The starting design is a 68-residue minibinder that lays two helices against a RimI-like ribosomal protein S18 acetylase from Bacteroidota.

Target: MTEIVGYRKDWAPYFKQFNMDWLEKYFVAEAYDIEVLSNPEKYIMEKGGDIYFITEGGIPKGTVALMYNEYGELELTKMGVDESAQGKGYGNLLIQHCIEKAKEMGAKDLILYSNTKLSPAIHLYKKFGFSEVPVEKSEYARCNIKMIKNLL

Starting design: SAMAELRALLDGFAAQTRELRRAMRRAGAQGEPLSESLRSRFGVRFRNILSQIGAVLPEVAEEIRRAQ

In silico complex, binder last:
Amino acid sequence: MTEIVGYRKDWAPYFKQFNMDWLEKYFVAEAYDIEVLSNPEKYIMEKGGDIYFITEGGIPKGTVALMYNEYGELELTKMGVDESAQGKGYGNLLIQHCIEKAKEMGAKDLILYSNTKLSPAIHLYKKFGFSEVPVEKSEYARCNIKMIKNLL
Amino acid sequence: SAMAELRALLDGFAAQTRELRRAMRRAGAQGEPLSESLRSRFGVRFRNILSQIGAVLPEVAEEIRRAQ
């Protein structure tokens, strides 16, 4: 049975691992990535954000976060799906869940950063109504695309 | 419209209130005090929503005034 559920402290290792997998496969994990992924309570939960997991029979198979930046903007970030579970549409479900939750949190916009090397993800974001906007300097060297969705 | 914005913010406020109440019931059922993390998380969320409501209210008032 496939479900999307909220953050559990004992699942913090899944949050880190699902993200480290794609970071190390396609990029180099940056110091800020490691800091956030190692300390999700400090950087995400305590800052008003949230972390979601998609599960099969109670076993985490993917994750995503909603994280506030220093300007108070809500960011969809740290999405990772276990390699064994790819191709099942879990990215779609996680993005839809984030959009719904961001609206419930009162966000006017939802932003994300990505890289042109991740073409399938960018196409998926466009499907959900995200549009490219000029990228400013981000915390991550790997990010060369910024996208935004108006939630109102 | 500013009115539509206000409605969405009020709906979000209600949703966050329900989520907080569920979290408080779970903590109480387990005999646990409210965690610092839970207080911090919802404190930030409510502060953000209330700030945005305050920012949109003048626009709503103008919308009502112009509607004659």

On the binder's first helix, Glu5 forms a salt bridge with target Lys108, while Ala15 and Gln16 meet the target helix carrying Glu104 and Met105. The second helix follows the target from Met45 through a glycine loop to Asp50, which pairs with binder Arg41 and Arg45. Further along, binder Ile49 rests on target Met105. Every structure and binding outcome here is predicted by computation, and none is measured.

## Variant 1: E5R

What happens when E5R reverses a charge early in the first helix?

Result: Predicted affinity is essentially unchanged, and the starting design remains the running best. Arg5 keeps the contact with target Leu152 but gives up the salt bridge to Lys108, which suggests that this pairing contributes little.

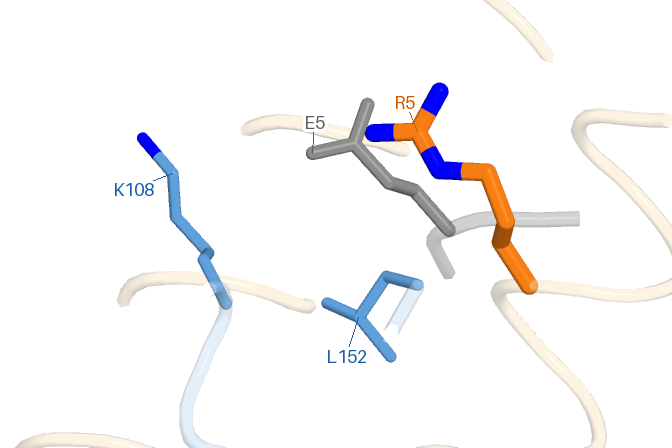
E5R beside target Lys108 and Leu152, with the old side chain gray, the new one orange and target residues blue. Each close-up shows one of several predicted models, with close polar atoms joined by dashes; only those that persist from model to model count as bonds in the text.

## Variant 2: R45Y

Can an aromatic ring stand in for arginine on the second helix, as in R45Y?

Result: The substitution is computed to be unfavorable, so Arg45 stays. The arginine hydrogen-bonds to the backbone of target Gly48 and Gly49, lies against Met105 and pairs with Asp50. Tyrosine lacks the charge for that pairing, though the variant cannot be placed reliably enough to read its contacts.

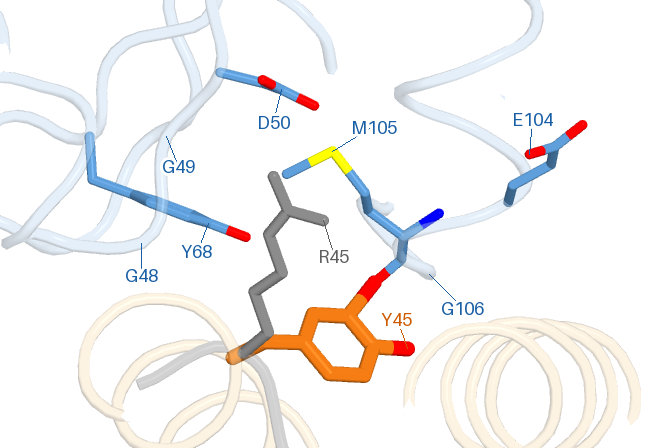
R45Y near target Gly48, Gly49, Asp50 and Met105.

## Variant 3: G12A

What does a methyl group do when G12A adds it to the first helix?

Result: Predicted affinity increases greatly, making this the running best. Gly12 only grazes target Lys103 and Glu104, whereas Ala12 settles against Glu104. The methyl probably fills a small gap, and alanine also favors a helix more than glycine does. The gain comes even though binder Arg22 now lies near the like charge of target Lys101.

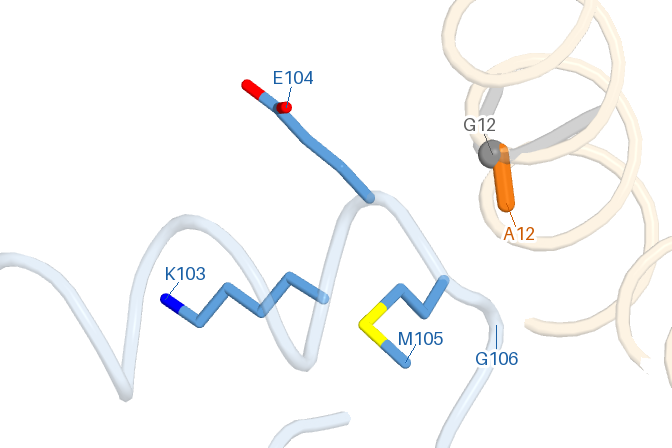
G12A facing target Lys103 through Gly106.

## Variant 4: A12Y

How does the same position respond to the much larger side chain of A12Y?

Result: The modelled interaction gets far weaker, and Ala12 is retained. Its contact with target Glu104 gives way to a complex with no dependable arrangement. A likely reading is that the space fits a methyl but not a ring.

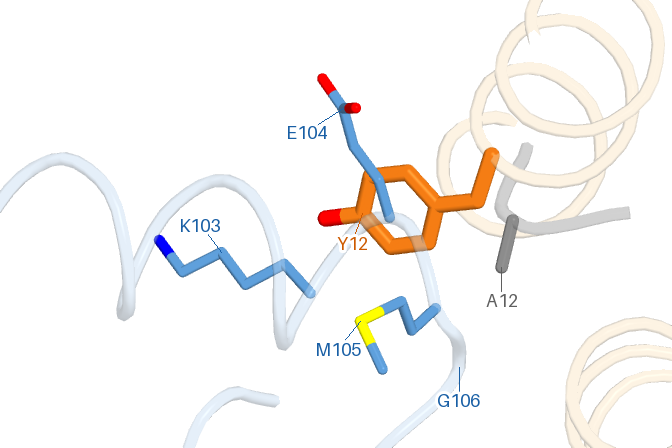
A12Y alongside target Lys103, Glu104, Met105 and Gly106.

## Variant 5: R45L

Is a purely hydrophobic side chain, supplied by R45L, suited to the target's glycine loop?

Result: This variant scores far below the running best and is dropped. Leucine can offer neither the hydrogen bonds that Arg45 donates to the loop nor its salt bridge to target Asp50. That may be why the binder's placement becomes uncertain.

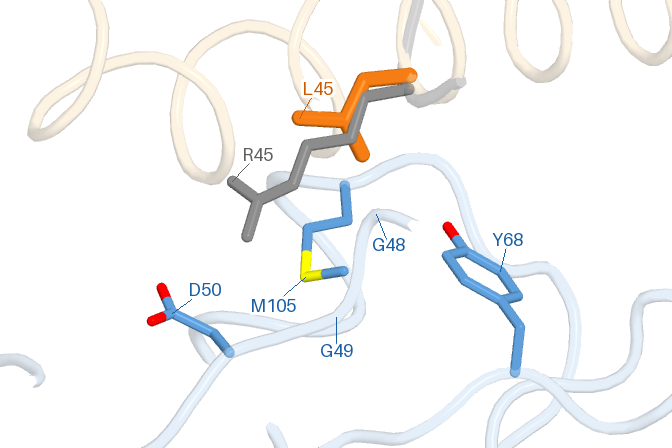
R45L laid onto the earlier design's pose, near target Gly48, Gly49, Asp50 and Met105.

## Variant 6: S37T

Does it matter if S37T adds a branch to a small polar residue on the second helix?

Result: Predicted affinity holds level, so Ser37 stays. Serine already touches target Glu46, and threonine extends the contact to Met45. Binder Arg22 also ceases to sit near target Lys101, but these shifts bring no clear benefit.

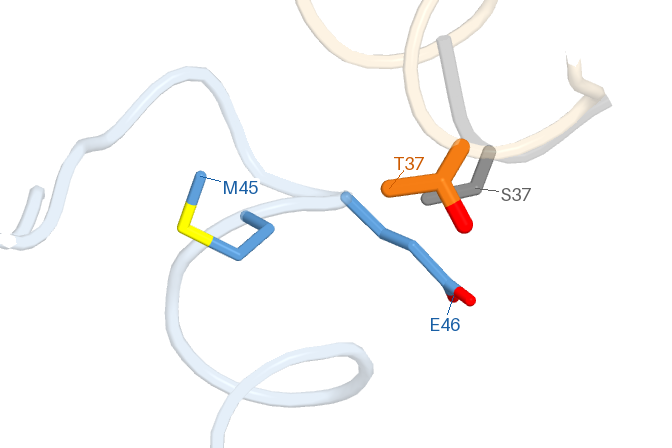
S37T next to target Met45 and Glu46.

## Variant 7: Q16Y

What follows when Q16Y trades an amide for a ring on the first helix?

Result: The substitution is predicted to destabilize the complex severely and is not kept. Gln16 hydrogen-bonds to the backbone of target Glu104 and touches Met105, while Tyr16 finds no lasting partner. Binder Ala15 also loses target Glu104, and binder Glu19 loses a salt bridge to target Lys101. New hydrogen bonds from the second helix to target Met45 and Glu46 apparently cannot compensate.

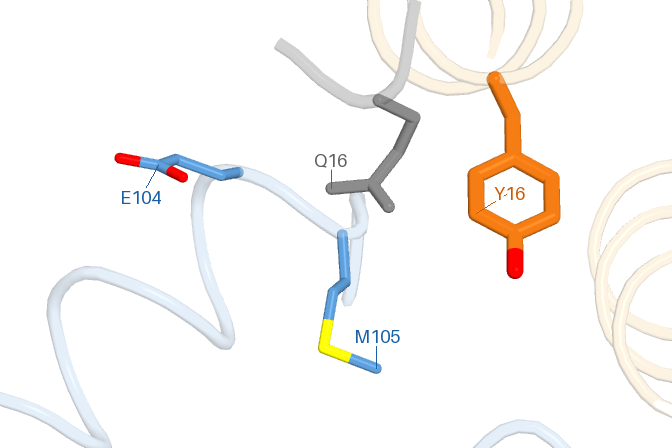
Q16Y with target Glu104 and Met105.

## Variant 8: R41K

Are two positive side chains interchangeable when R41K swaps them on the second helix?

Result: The modelled interaction gets stronger, and Lys41 joins Ala12 in the running best. Like arginine, lysine lies against target Met45 and Gly48 and pairs with Asp50. Elsewhere, binder Glu19 loses its salt bridge to target Lys101. The contacts do not explain the improvement.

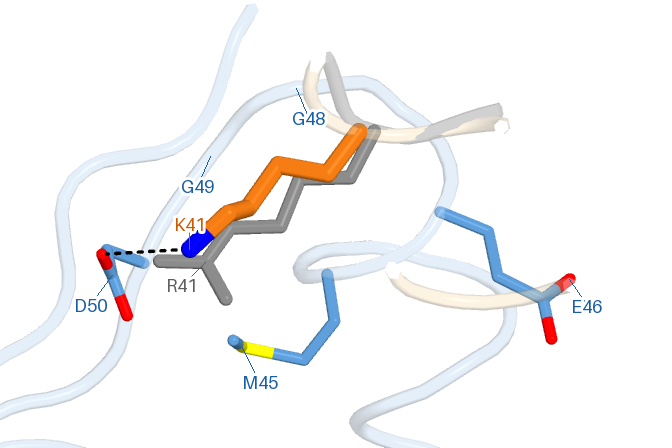
R41K beside target Met45, Gly48 and Asp50.

## Variant 9: R45L

With binder Lys41 now a helical turn away, how does R45L fare?

Result: Predicted affinity again decreases sharply, and Arg45 remains. No trustworthy bound structure emerges with leucine. Although Lys41 can also pair with target Asp50, it seems unable to cover for the arginine's hold on the loop backbone.

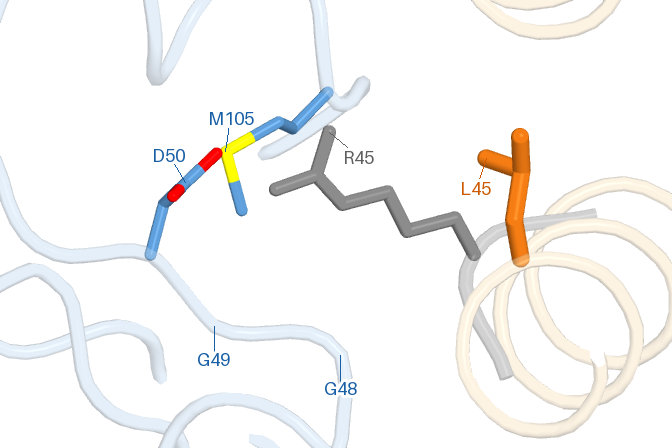
R45L superimposed on the earlier design's pose, with target Gly48, Gly49, Asp50 and Met105.

## Variant 10: A12K

Binder Ala12 touches the acidic target Glu104, so what comes of placing a positive charge there with A12K?

Result: The change is computed to be highly unfavorable and is discarded. The binder no longer has a well-defined position on the target. As with tyrosine, size is the probable obstacle, outweighing any attraction between the charges.

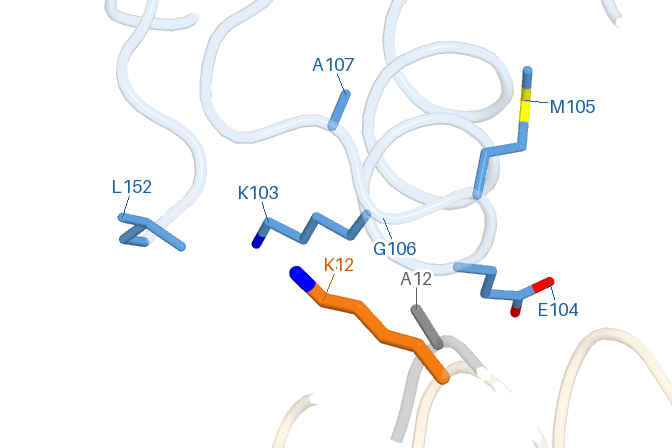
A12K near target Lys103 through Ala107 and Leu152.

## Variant 11: A15N

One turn along the first helix, what is the effect of the polar amide introduced by A15N?

Result: Predicted affinity decreases, so Ala15 is kept. Asn15 still touches target Glu104, but binder Ala12 no longer does. The larger residue may hold its neighbor away from the target helix.

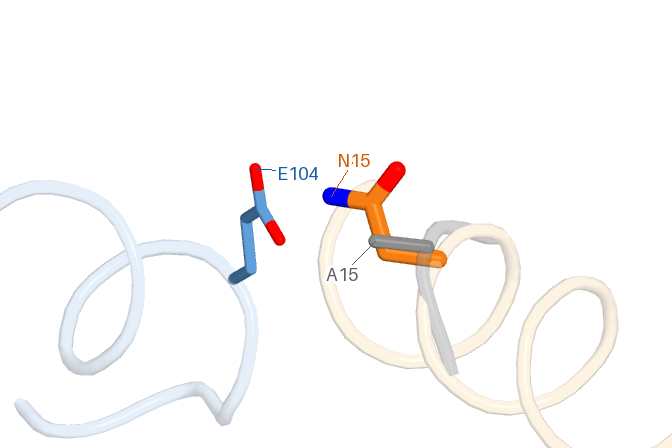
A15N beside target Glu104.

## Variant 12: S37T

How does S37T behave in a binder that carries Lys41?

Result: It is predicted to stabilize the complex, and Thr37 enters the running best. In this background Ser37 only brushes target Met45 and Glu46, while threonine rests against both and reaches Glu41. Its extra methyl plausibly has more of a gap to fill than before, a reminder that a substitution's value can depend on its neighbors.

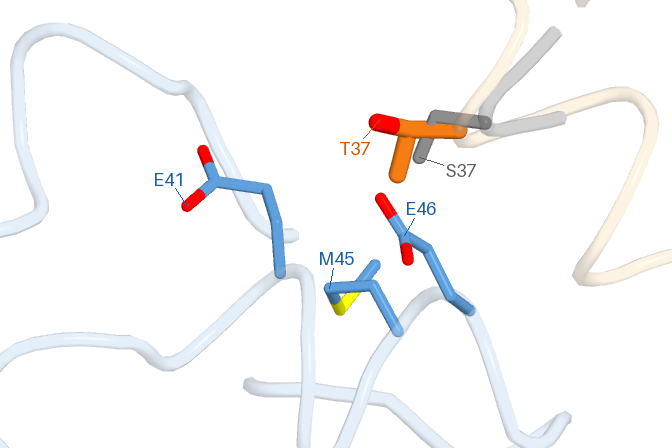
S37T with target Glu41, Met45 and Glu46.

## Variant 13: A12R

Does arginine, introduced by A12R, act differently from lysine opposite target Glu104?

Result: The variant scores far below the running best, which keeps Ala12. The compact fit against target Glu104 is replaced by an uncertain binding arrangement, again consistent with too little room for a long side chain.

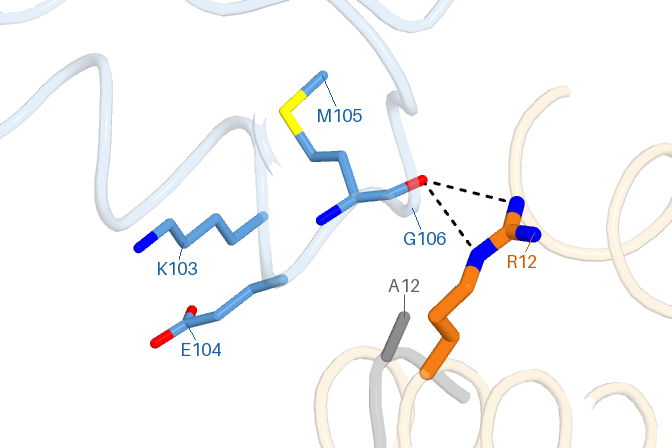
A12R facing target Lys103 through Gly106.

## Variant 14: Q52K

What changes when Q52K puts a charged amine in place of an amide on the second helix?

Result: The modelled interaction is about as strong as before, and Gln52 stays. Either side chain hydrogen-bonds to the backbone of target Gly106, so either donor appears adequate. Binder Arg22 comes near target Lys101 with no evident net cost.

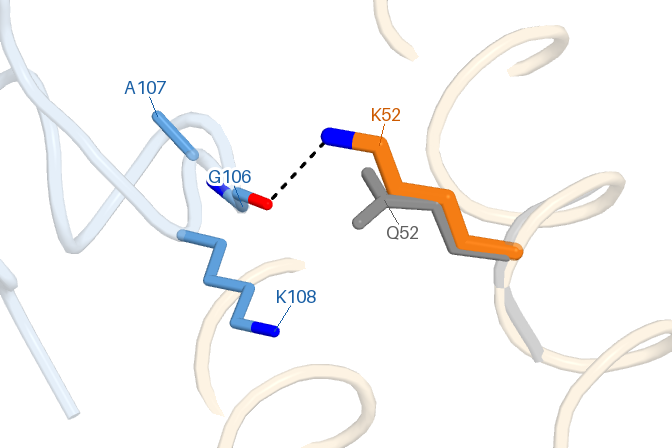
Q52K near target Gly106, Ala107 and Lys108.

## Variant 15: Q16W

Tryptophan offers both a broad surface and a hydrogen-bond donor, so how does Q16W compare?

Result: Predicted affinity decreases steeply, and Gln16 is retained. Trp16 loses the backbone bond to target Glu104 and forms no persistent contact. Binder Ala12 shifts from target Glu104 to Met105, while binder Ile49 and Gln52 lose target Met105 and Gly106, respectively. The ring seems to disturb the seating of both helices.

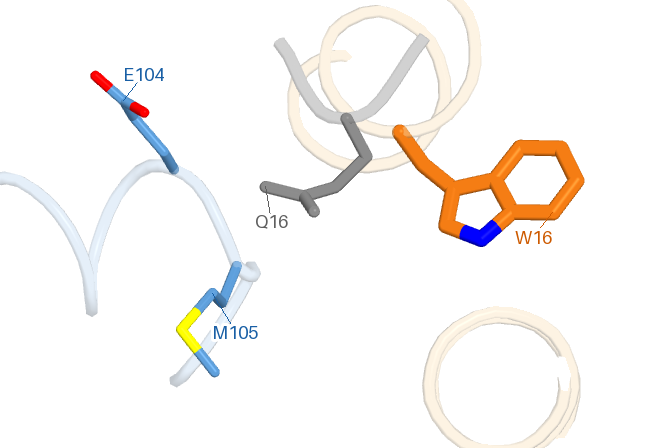
Q16W alongside target Glu104 and Met105.

## Variant 16: R21E

Does the target sense R21E, a charge reversal later in the first helix?

Result: The substitution is computed to be roughly neutral and is not carried forward. Neither Arg21 nor Glu21 engages the target consistently, which probably explains the indifference.

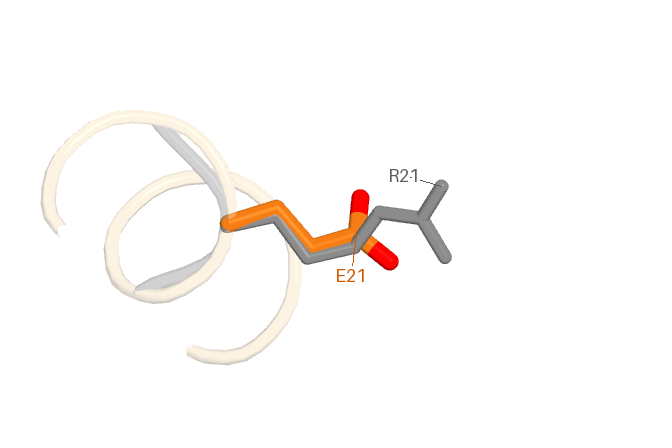
R21E, with no target residue close enough to be drawn.

## Variant 17: A12K

What does A12K do once the binder also carries Thr37?

Result: The modelled interaction gets much weaker, so Ala12 stays. This time lysine can be seen against target Glu104 and Gly106, but binder Glu5 loses its salt bridge to target Lys108, and binder Ile49 leaves target Met105. Accommodating the long side chain appears to cost the fit elsewhere.

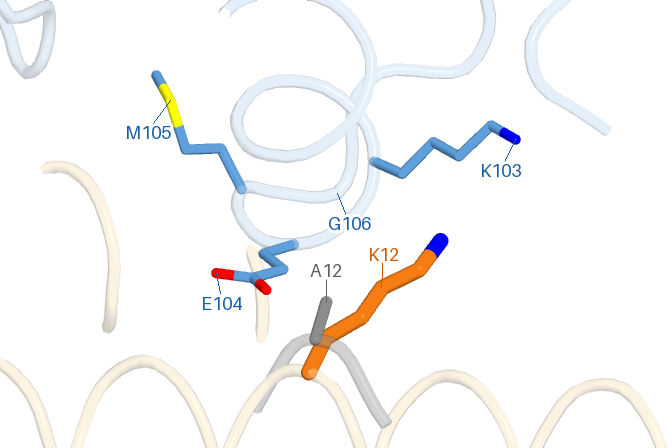
A12K beside target Lys103, Glu104, Met105 and Gly106.

## Variant 18: I64L

Does side-chain branching matter near the end of the second helix, where I64L alters it?

Result: Predicted affinity stays about the same, and the running best keeps Ile64. Neither residue maintains contact with the target, and the two are alike in size and hydrophobicity.

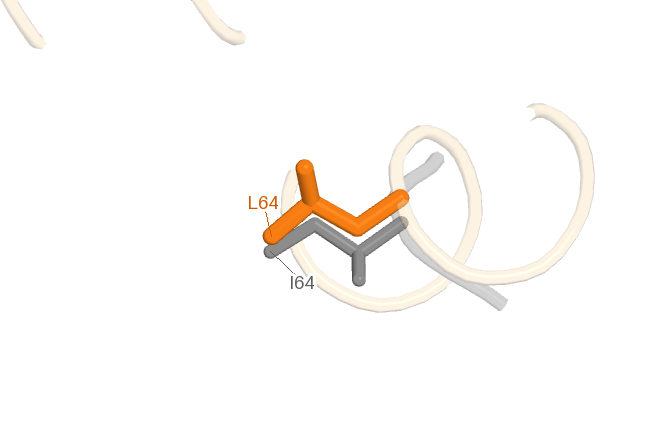
I64L, with no target residue near enough to show.

## Variant 19: R45E

How does the target's glycine loop receive the negative charge of R45E?

Result: The substitution is predicted to destabilize the complex greatly and is rejected. The model yields no reliable placement. Glutamate cannot donate the hydrogen bonds that Arg45 makes to target Gly48 and Gly49, and it would be expected to repel Asp50.

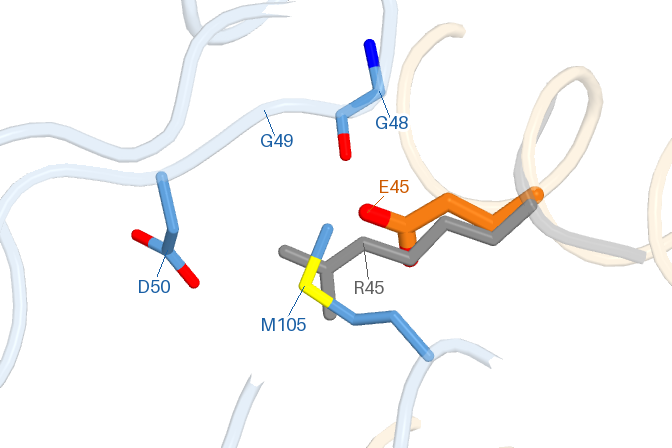
R45E laid onto the earlier design's pose, beside target Gly48, Gly49, Asp50 and Met105.

## What the target wants

The best design overall carries G12A/S37T/R41K. Its predicted affinity is far above that of the starting design, and its interface is modelled with confidence.

Final design: SAMAELRALLDAFAAQTRELRRAMRRAGAQGEPLSETLRSKFGVRFRNILSQIGAVLPEVAEEIRRAQ

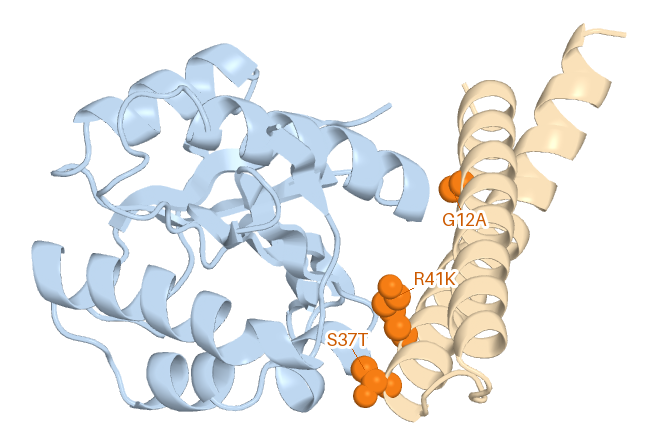
The whole final complex, with the target pale blue, the binder pale orange and the G12A/S37T/R41K side chains as orange spheres.

On the binder's first helix, the predictions favor a close fit against target Glu104. That means alanine at position 12, alanine over asparagine at 15, and glutamine at 16 to hydrogen-bond with the target backbone.

On the second helix, they favor Arg45, which combines hydrogen bonds to the target's glycine loop with a salt bridge to Asp50. Lysine is preferred to arginine at binder position 41, and with it in place, Thr37 adds packing against target Glu41, Met45 and Glu46. Binder positions 5 and 52 tolerate the substitutions tried, as do 21 and 64 away from the interface.

The choices to avoid, by these predictions, are glycine or a large side chain at binder position 12, an aromatic ring at 16, and an aromatic, aliphatic or acidic replacement for Arg45.